# Mutating a minibinder against a YCII-related domain-containing protein

A phenylalanine sits on a helix of the target, a YCII-related domain-containing protein, one turn from a methionine. Charged residues lie toward both ends of this helical stretch, and a strand and nearby loops complete the site.

Target sequence: MKYMLLIYNNPEQQPAYGTPEFETMMAGFFAANEKMKSDGVLVDGESLKEPQTATSVRIKAGKTETMDGPFAETREYLGGYYVVDVPDEESAIKYAEMIPSATFGTIEVRAMMDYNPAG

Starting binder, 73 residues: MSLEEELLEVIRKNFSSSELHFFLMLVRAYGGNQAAAFEVFMRIVPKYNGYESEEVWKRAEELARKIKEEEAQ

Backbone model:
């Protein structure tokens, strides 16, 4: 069963660049990625650029509108994701706990739609 | 080819795709400074623990050292 791990970073909680704490956080990201790969559960994953680089788009009254920045103003911003193929939600949560953003932000664990339920 | 281009090429050709991706993330985190990024990379990524040879690691370390020396001039 596939789960998406949505990585939300809190800039107010993250270690500062260039500190030993930042390096420890980066080591945690590397270790989590390697563990998911070695366990054979990693399906996909990507990192996103800073939320300031985003453009939000919607259609209102038949017209496209664009806005600079992410669509929601929040203290935690989407920084990336993983897709894992695991037996259950408990297993997905265990991988989410390994990602440093679980400490310095939030990991949202959500089951993906299964369009091939027989196979 | 610049020293930076050579270091990236060594990593691209001789390290795993996840190690390459991690190095590029470090370069971005350190403002484009490849030497600083590689110093952190060396402390985090296990040496001599995969497909990378001792010779490959020594070559990458030498390139990073030379980049740092050029920055100090």
């Amino acid at each position: 069963m596939k789960y998406m791990l949505l990585i939300y970073n809190n800039p107010e909680q993250q270690p500062a660049y260039g500190t030993p704490e930042f390096e420890t956080m980066m080591a945690g990201f590397f270790a989590a990625n390697e563990k998911m790969k070695s366990d054979g559960v990693l399906v996909d994953g990507e990192s996103l650029k800073e939320p300031q680089t985003a453009t939000s788009v919607r259609i209102k009254a038949g017209k496209t509108e664009t806005m600079d920045g992410p669509f929601a103003e929040t203290r935690e911003y989407l920084g990336g994701y993983y897709v894992v193929d695991v037996p259950d939600e408990e297993s997905a949560i265990k991988y989410a706990e390994m990602i440093p953003s679980a400490t310095f932000g939030t990991i949202e664990v959500r089951a993906m739609m299964d369009y091939n339920p027989a196979g | 080819m610049s020293l930076e281009e050579e270091l990236l090429e060594v990593i691209r050709k001789n390290f795993s795709s996840s190690e390459l991706h991690f190095f590029l993330m470090l370069v971005r985190a350190y403002g484009g400074n490849q030497a600083a990024a590689f110093e952190v990379f060396m402390r985090i990524v296990p040496k001599y623990n995969g497909y990378e040879s001792e010779e490959v690691w020594k070559r990458a370390e030498e390139l990073a050292r030379k980049i740092k020396e050029e920055e100090a001039q």

All structures and binding outcomes here come from computation, not experiment. Each variant is made from, and compared with, the parent sequence, meaning the best design so far.

## The helical face around target Met26 and Phe30

The first variant carries Arg28Gly and Arg43Phe on the binder; predicted affinity falls sharply relative to the parent sequence. Binder Arg28 forms a salt bridge with target Glu50, close to the like charge of Lys49, and binder Arg43 pairs with target Glu23. Neither replacement can pair with an acid, and glycine may also destabilize helix 2. The variant cannot be placed reliably on the target, and neither mutation can be singled out.

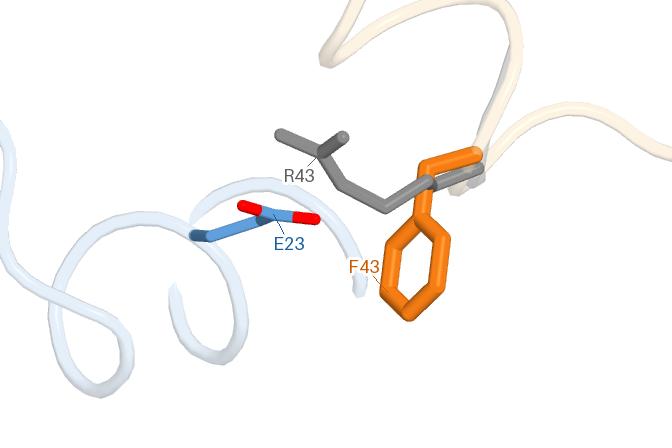
Arg43Phe near target Glu23, with the variant laid onto the parent's pose, the old side chain gray, the new one orange and the target blue. Only one of the repeated predictions is pictured each time, with dashes for its possible hydrogen bonds; the discussion ignores those that don't recur across predictions.

Once Ile44Arg is introduced, the design is predicted to become a much weaker binder. From helix 3, binder Ile44 rests against target Met26, Ala27 and Phe30. With arginine, no dependable binding arrangement emerges, probably because this nonpolar patch cannot compensate for burying a charge.

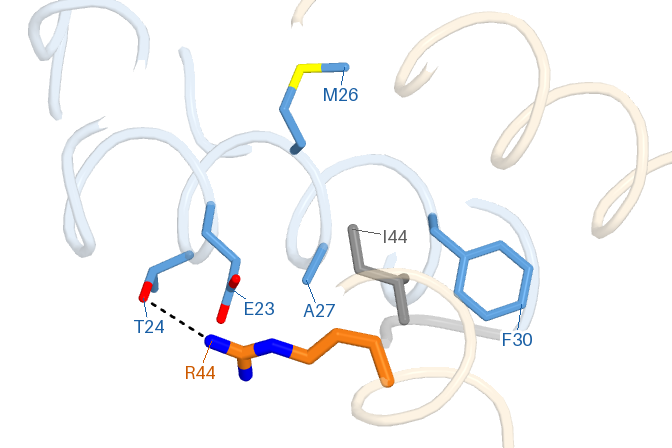
Ile44Arg beside target Met26, Ala27 and Phe30.

Leu26Ala leaves the modelled hold on the target far looser than the parent's. Binder Leu26, on helix 2, lies against target Met26, whereas the alanine variant has no trustworthy placement. A methyl group is probably too short to cover the methionine.

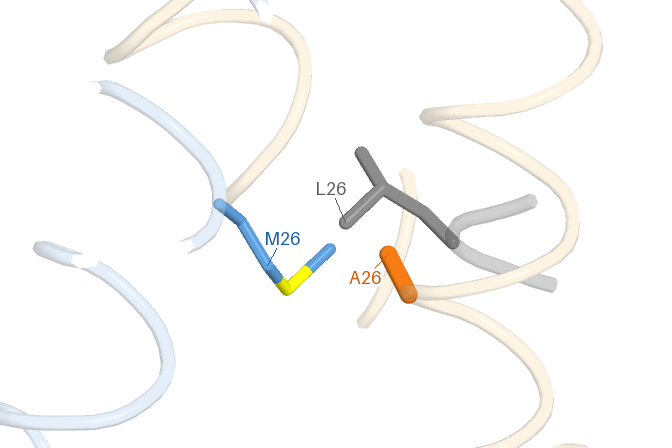
Leu26Ala beside target Met26.

The next variant combines Ala29Gly and Val45Tyr; computed affinity drops steeply. In the parent, binder Ala29 touches target Phe22, and binder Val45 reaches target Phe30 from a loop. The variant's position is uncertain. Glycine removes a methyl group and favors helices less, while tyrosine may crowd the loop, so either could be responsible.

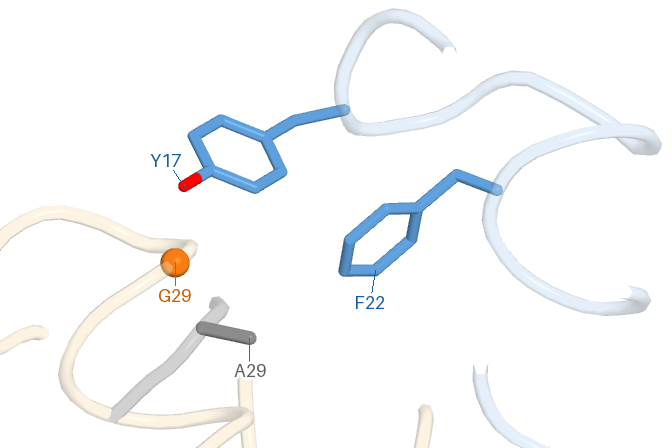
Ala29Gly near target Tyr17 and Phe22.

With Glu19Leu and Phe22Lys introduced, binding is expected to become much weaker. Binder Glu19 lies against target Phe30, and binder Phe22 covers both target Met26 and Phe30. No convincing complex emerges for the variant. Replacing a ring with a charge over nonpolar surface is a plausible cause, though the mutations are not separated.

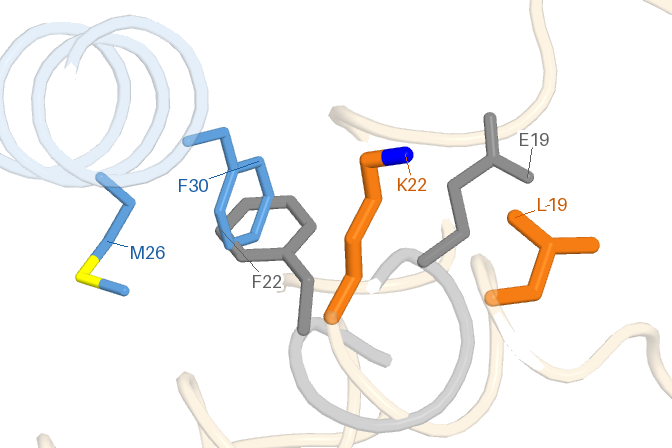
Phe22Lys and Glu19Leu facing target Met26 and Phe30.

## The strand at target Glu46

His21Lys leaves the predicted hold tighter than the parent's. Binder His21 only grazes target Ser47, whereas lysine forms a salt bridge with target Glu46. Its long, positive side chain appears well suited to reaching this acid. Binder Arg28 also settles against target Glu50. His21Lys is carried forward.

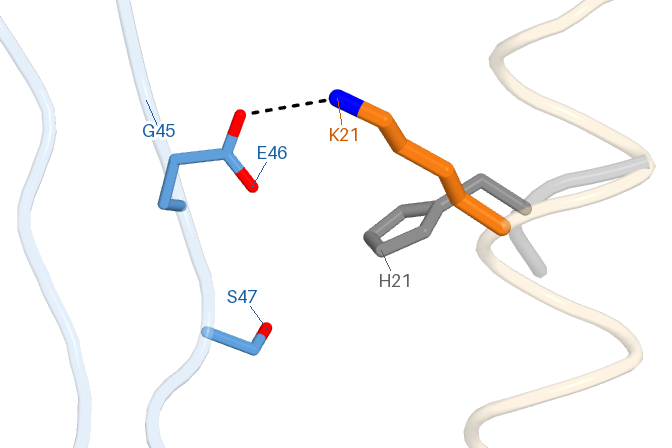
His21Lys beside target Gly45, Glu46 and Ser47.

A variant of this new parent carries Lys21Ile and Arg43Asn; predicted affinity decreases greatly. The salt bridges to target Glu46 and Glu23 disappear, as binder Ile21 finds no lasting contact and Asn43 only brushes Glu23. Packing against target Met26, Glu50 and Tyr17 is also reduced. The lost charge pairs probably matter, in unknown proportions.

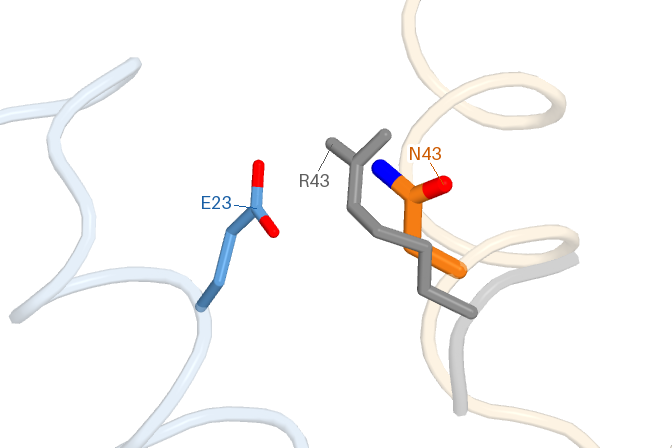
Arg43Asn near target Glu23.

## Binder helix 2, from target Lys37 to Glu50

Once Phe22Ser is introduced, the design is modelled as a weaker binder. Serine hardly reaches target Met26 and Phe30, which the binder's ring covers in the parent. Contacts shift elsewhere, including a new hydrogen bond from binder Ser18 to target Asn33, but apparently do not repay the lost nonpolar packing.

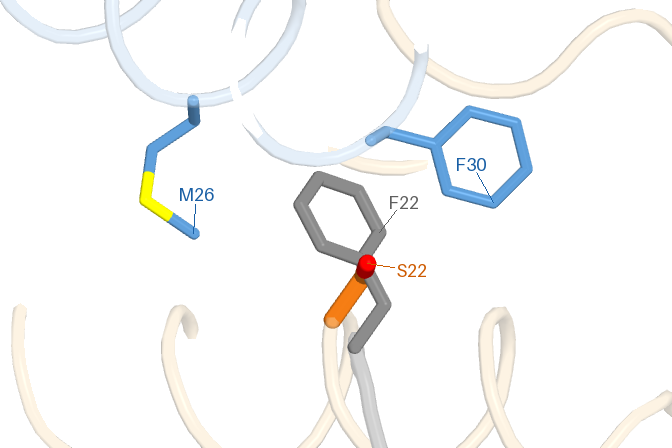
Phe22Ser facing target Met26 and Phe30.

Ser18Gln with Phe22Leu leaves the computed hold looser. At binder position 18, the hydrogen bond and packing move from target Lys37 to Asn33. Binder Leu22 still meets target Met26 and Phe30, but binder Pro46 loses contact with that phenylalanine. Leucine may fit less well than a flat ring, although the changed hydrogen bond could also contribute.

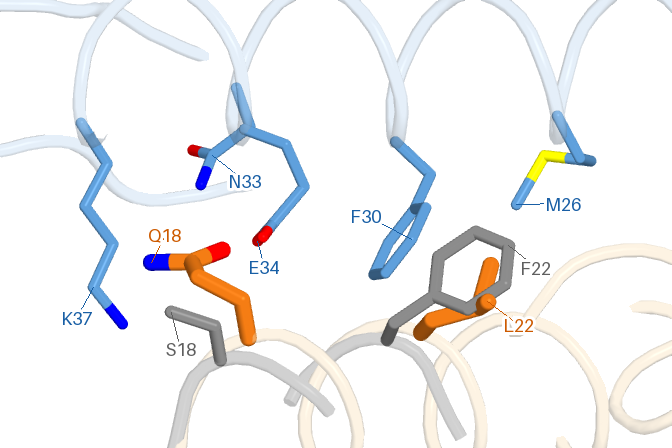
Ser18Gln and Phe22Leu near target Met26, Phe30, Asn33 and Lys37.

The next variant carries Arg28His and Glu70Ala; predicted affinity increases relative to the parent sequence. Binder His28 keeps the packing against target Lys49 and Glu50, with a hydrogen bond to Glu50 replacing the salt bridge. A mostly neutral histidine plausibly relieves repulsion from Lys49. Binder position 70, on helix 4, has no persistent target contact in either form, though an indirect effect remains possible. Both mutations are kept.

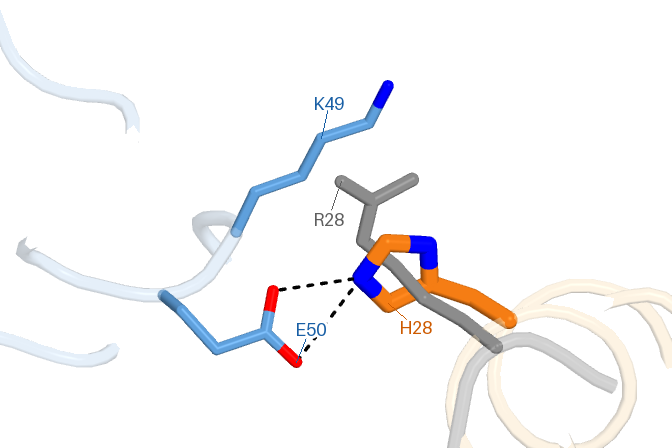
Arg28His beside target Lys49 and Glu50.

With Leu26Gln in place, the design becomes a far weaker binder in the prediction. Glutamine only skims target Phe22 and Met26, and binder Ala29 and Tyr30 both come away from target Phe22. Together with the alanine result, this suggests that the position needs both bulk and nonpolar character.

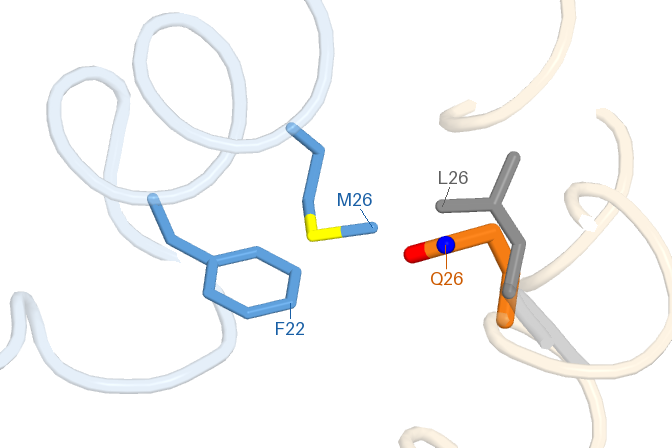
Leu26Gln near target Phe22 and Met26.

Met25Asn with Tyr48Val leaves the modelled hold tighter. Binder position 25 trades packing against target Met26 for a hydrogen bond to Ser47, whose hydroxyl is a natural partner for an amide. Binder position 48 makes no stable contact before or after. The hydrogen bond may explain the gain, but neither mutation is tested alone. Both enter the parent sequence.

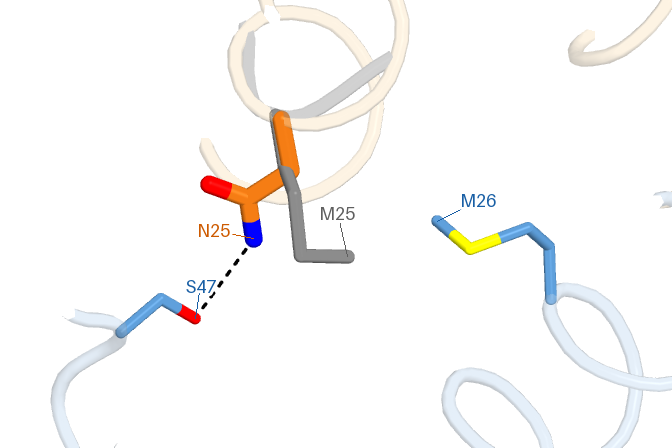
Met25Asn near target Met26 and Ser47.

## The binder helices and loop surrounding target Phe30

This variant places Asn49Leu in the binder loop; computed affinity decreases. Asparagine has no regular target partner, while leucine lies against target Phe30 and Glu34. Binder Val48 gains contact with target Phe30 and Ala31, but binder Pro46 leaves Phe30. The loop seems to rearrange at a cost that the added packing does not cover.

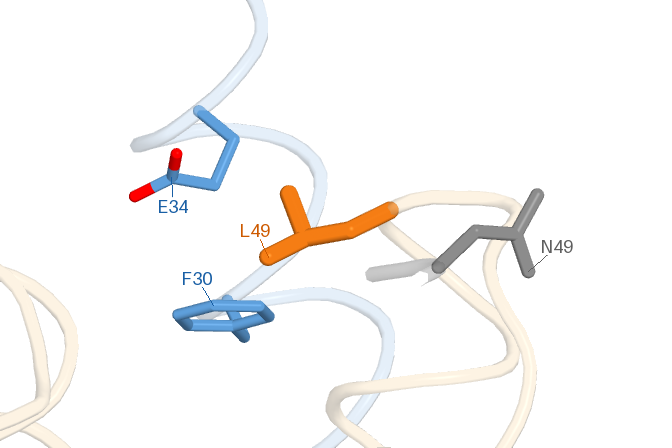
Asn49Leu near target Phe30 and Glu34, with the parent binder laid onto the new pose.

Once Asn25Tyr and Ile44Leu are introduced, predicted binding becomes much weaker. Binder Tyr25 rests against target Met26 and Ser47 but lacks asparagine's hydrogen bond. Binder Leu44 keeps target Met26 and Ala27 while losing Phe30, and binder Ser18 swaps a hydrogen bond from target Glu34 to Asn33. Isoleucine's branching may matter, though the tyrosine could also account for the loss.

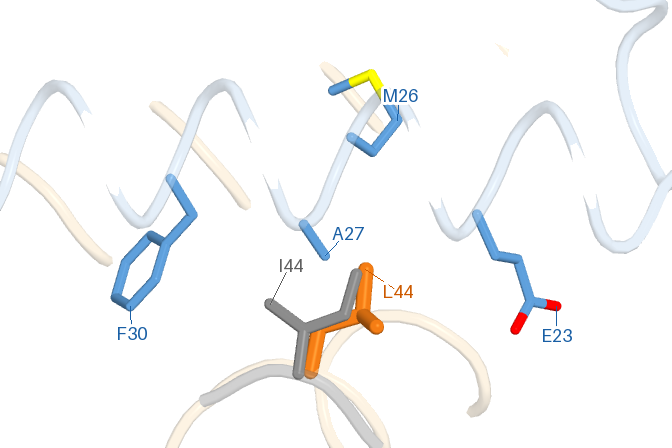
Ile44Leu beside target Met26, Ala27 and Phe30.

Glu19Asp with Phe22Arg leaves the expected hold far looser. Both original binder residues touch target Phe30, with Phe22 also covering target Met26, and the variant has no reliable placement. As with lysine, a charge at position 22 probably suits this surface poorly, while the shorter aspartate may lose packing too.

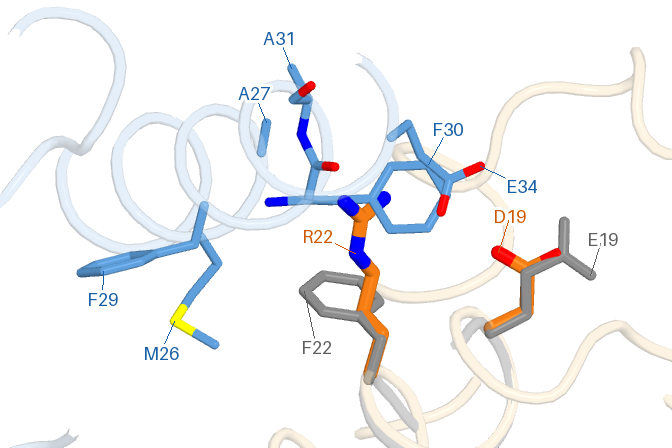
Phe22Arg and Glu19Asp near target Met26, Phe30 and Glu34, with the variant laid onto the parent's pose.

Another variant carries Val40Arg and Val45Arg; modelled affinity falls far below the parent's. Binder Val40 sits against target Glu23, and binder Val45 against target Phe30. Although arginine could in principle pair with Glu23, no credible complex results. One or both sites may lack room for a long, charged side chain.

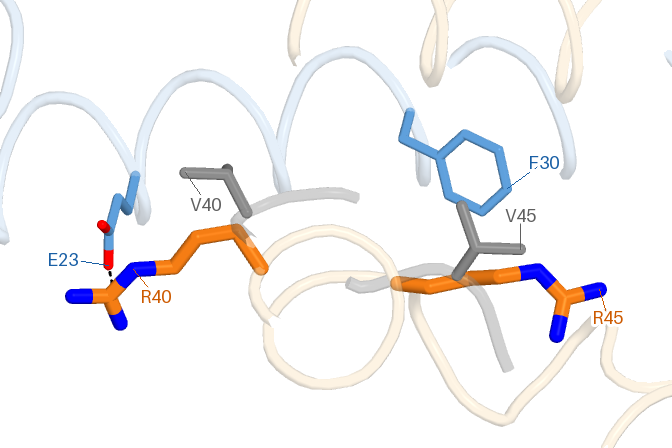
Val40Arg and Val45Arg near target Glu23 and Phe30.

With Arg43Ser and Ile44Lys introduced, the design is predicted to bind far more weakly. Serine cannot keep the salt bridge to target Glu23, and lysine puts a charge where isoleucine meets target Met26, Ala27 and Phe30. The bound arrangement is unresolved, but the result agrees with Ile44Arg.

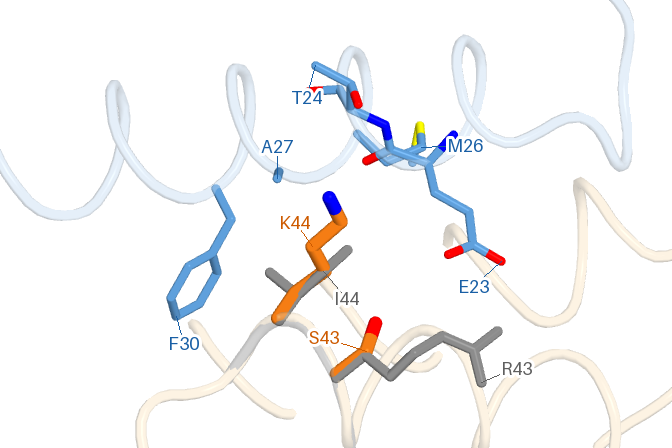
Ile44Lys and Arg43Ser near target Glu23, Met26, Ala27 and Phe30, with the variant laid onto the parent's pose.

## The rim at target Tyr17, and binder helix 4

Phe22Met with Tyr30Phe leaves the predicted hold looser. Binder Met22 retains contact with target Met26 and Phe30, but binder Pro46 slips off that ring, as in the Leu22 variant. Without its hydroxyl, binder residue 30 stays on target Phe22 and shifts from Tyr17 to Gly18. These modest contact changes do not clearly explain the loss.

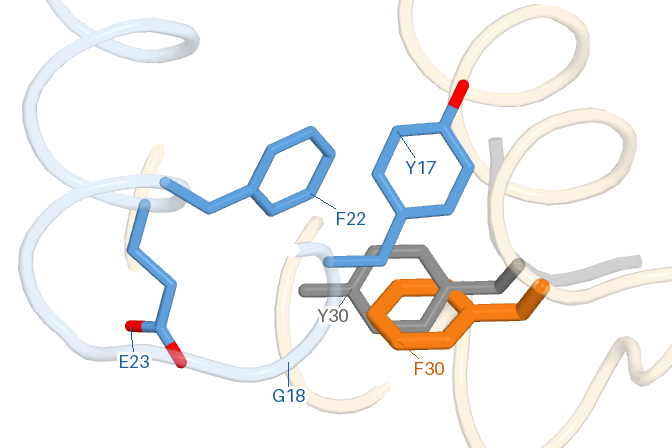
Binder Tyr30Phe near target Tyr17, Gly18 and Phe22.

The variant Glu52Lys reverses a charge on binder helix 4; computed affinity roughly matches the parent's. Neither side chain engages the target consistently, which probably explains the tolerance. Binder Tyr30 gains a contact with target Gly18 without evident benefit, and the mutation is not kept.

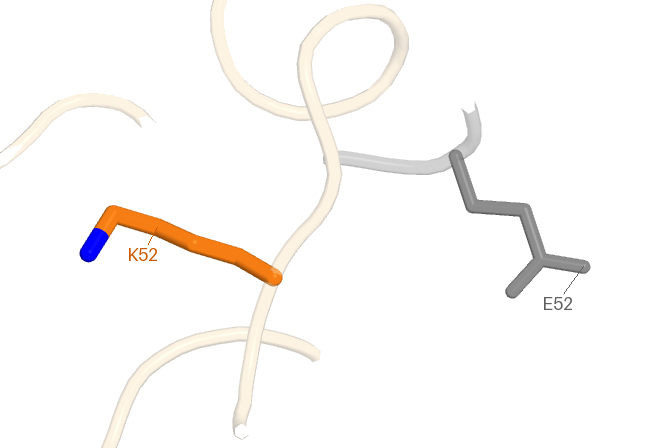
Glu52Lys, with the parent binder laid onto the new pose and no target residue close enough to draw.

## The whole interface

The best design carries His21Lys, Met25Asn, Arg28His, Tyr48Val and Glu70Ala. It is predicted to bind far better than the starting binder, with a confidently modelled interface.

Final sequence: MSLEEELLEVIRKNFSSSELKFFLNLVHAYGGNQAAAFEVFMRIVPKVNGYESEEVWKRAEELARKIKEAEAQ

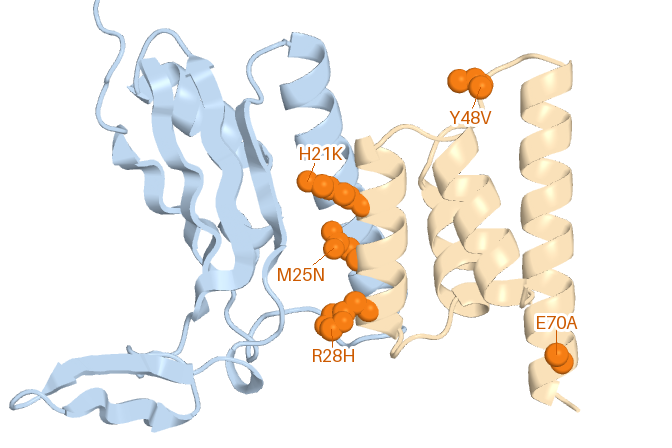
The final complex, with the target pale blue, the binder pale orange and side chains that differ from the start as orange spheres.

The predictions favor a closely fitted nonpolar center over target Met26, Ala27 and Phe30. On the binder, that means an aromatic ring at 22, a bulky aliphatic side chain at 26 and isoleucine at 44, each supported by a single mutation. Binder Glu19, Val45 and Pro46 surround target Phe30, while binder Ala29 and Tyr30 cover target Phe22.

Around this center, they favor matched polar partners, most clearly binder Lys21 for target Glu46. Evidence from paired mutations also points to binder Asn25 for target Ser47, His28 for Glu50 beside Lys49, Arg43 for Glu23, and Ser18 for Glu34 and Lys37.

The predictions disfavor charged, polar or undersized replacements in the center. Even conservative swaps there appear only in variants with weaker computed binding, and extra nonpolar contact from the binder loop is best treated cautiously when it displaces existing packing against target Phe30.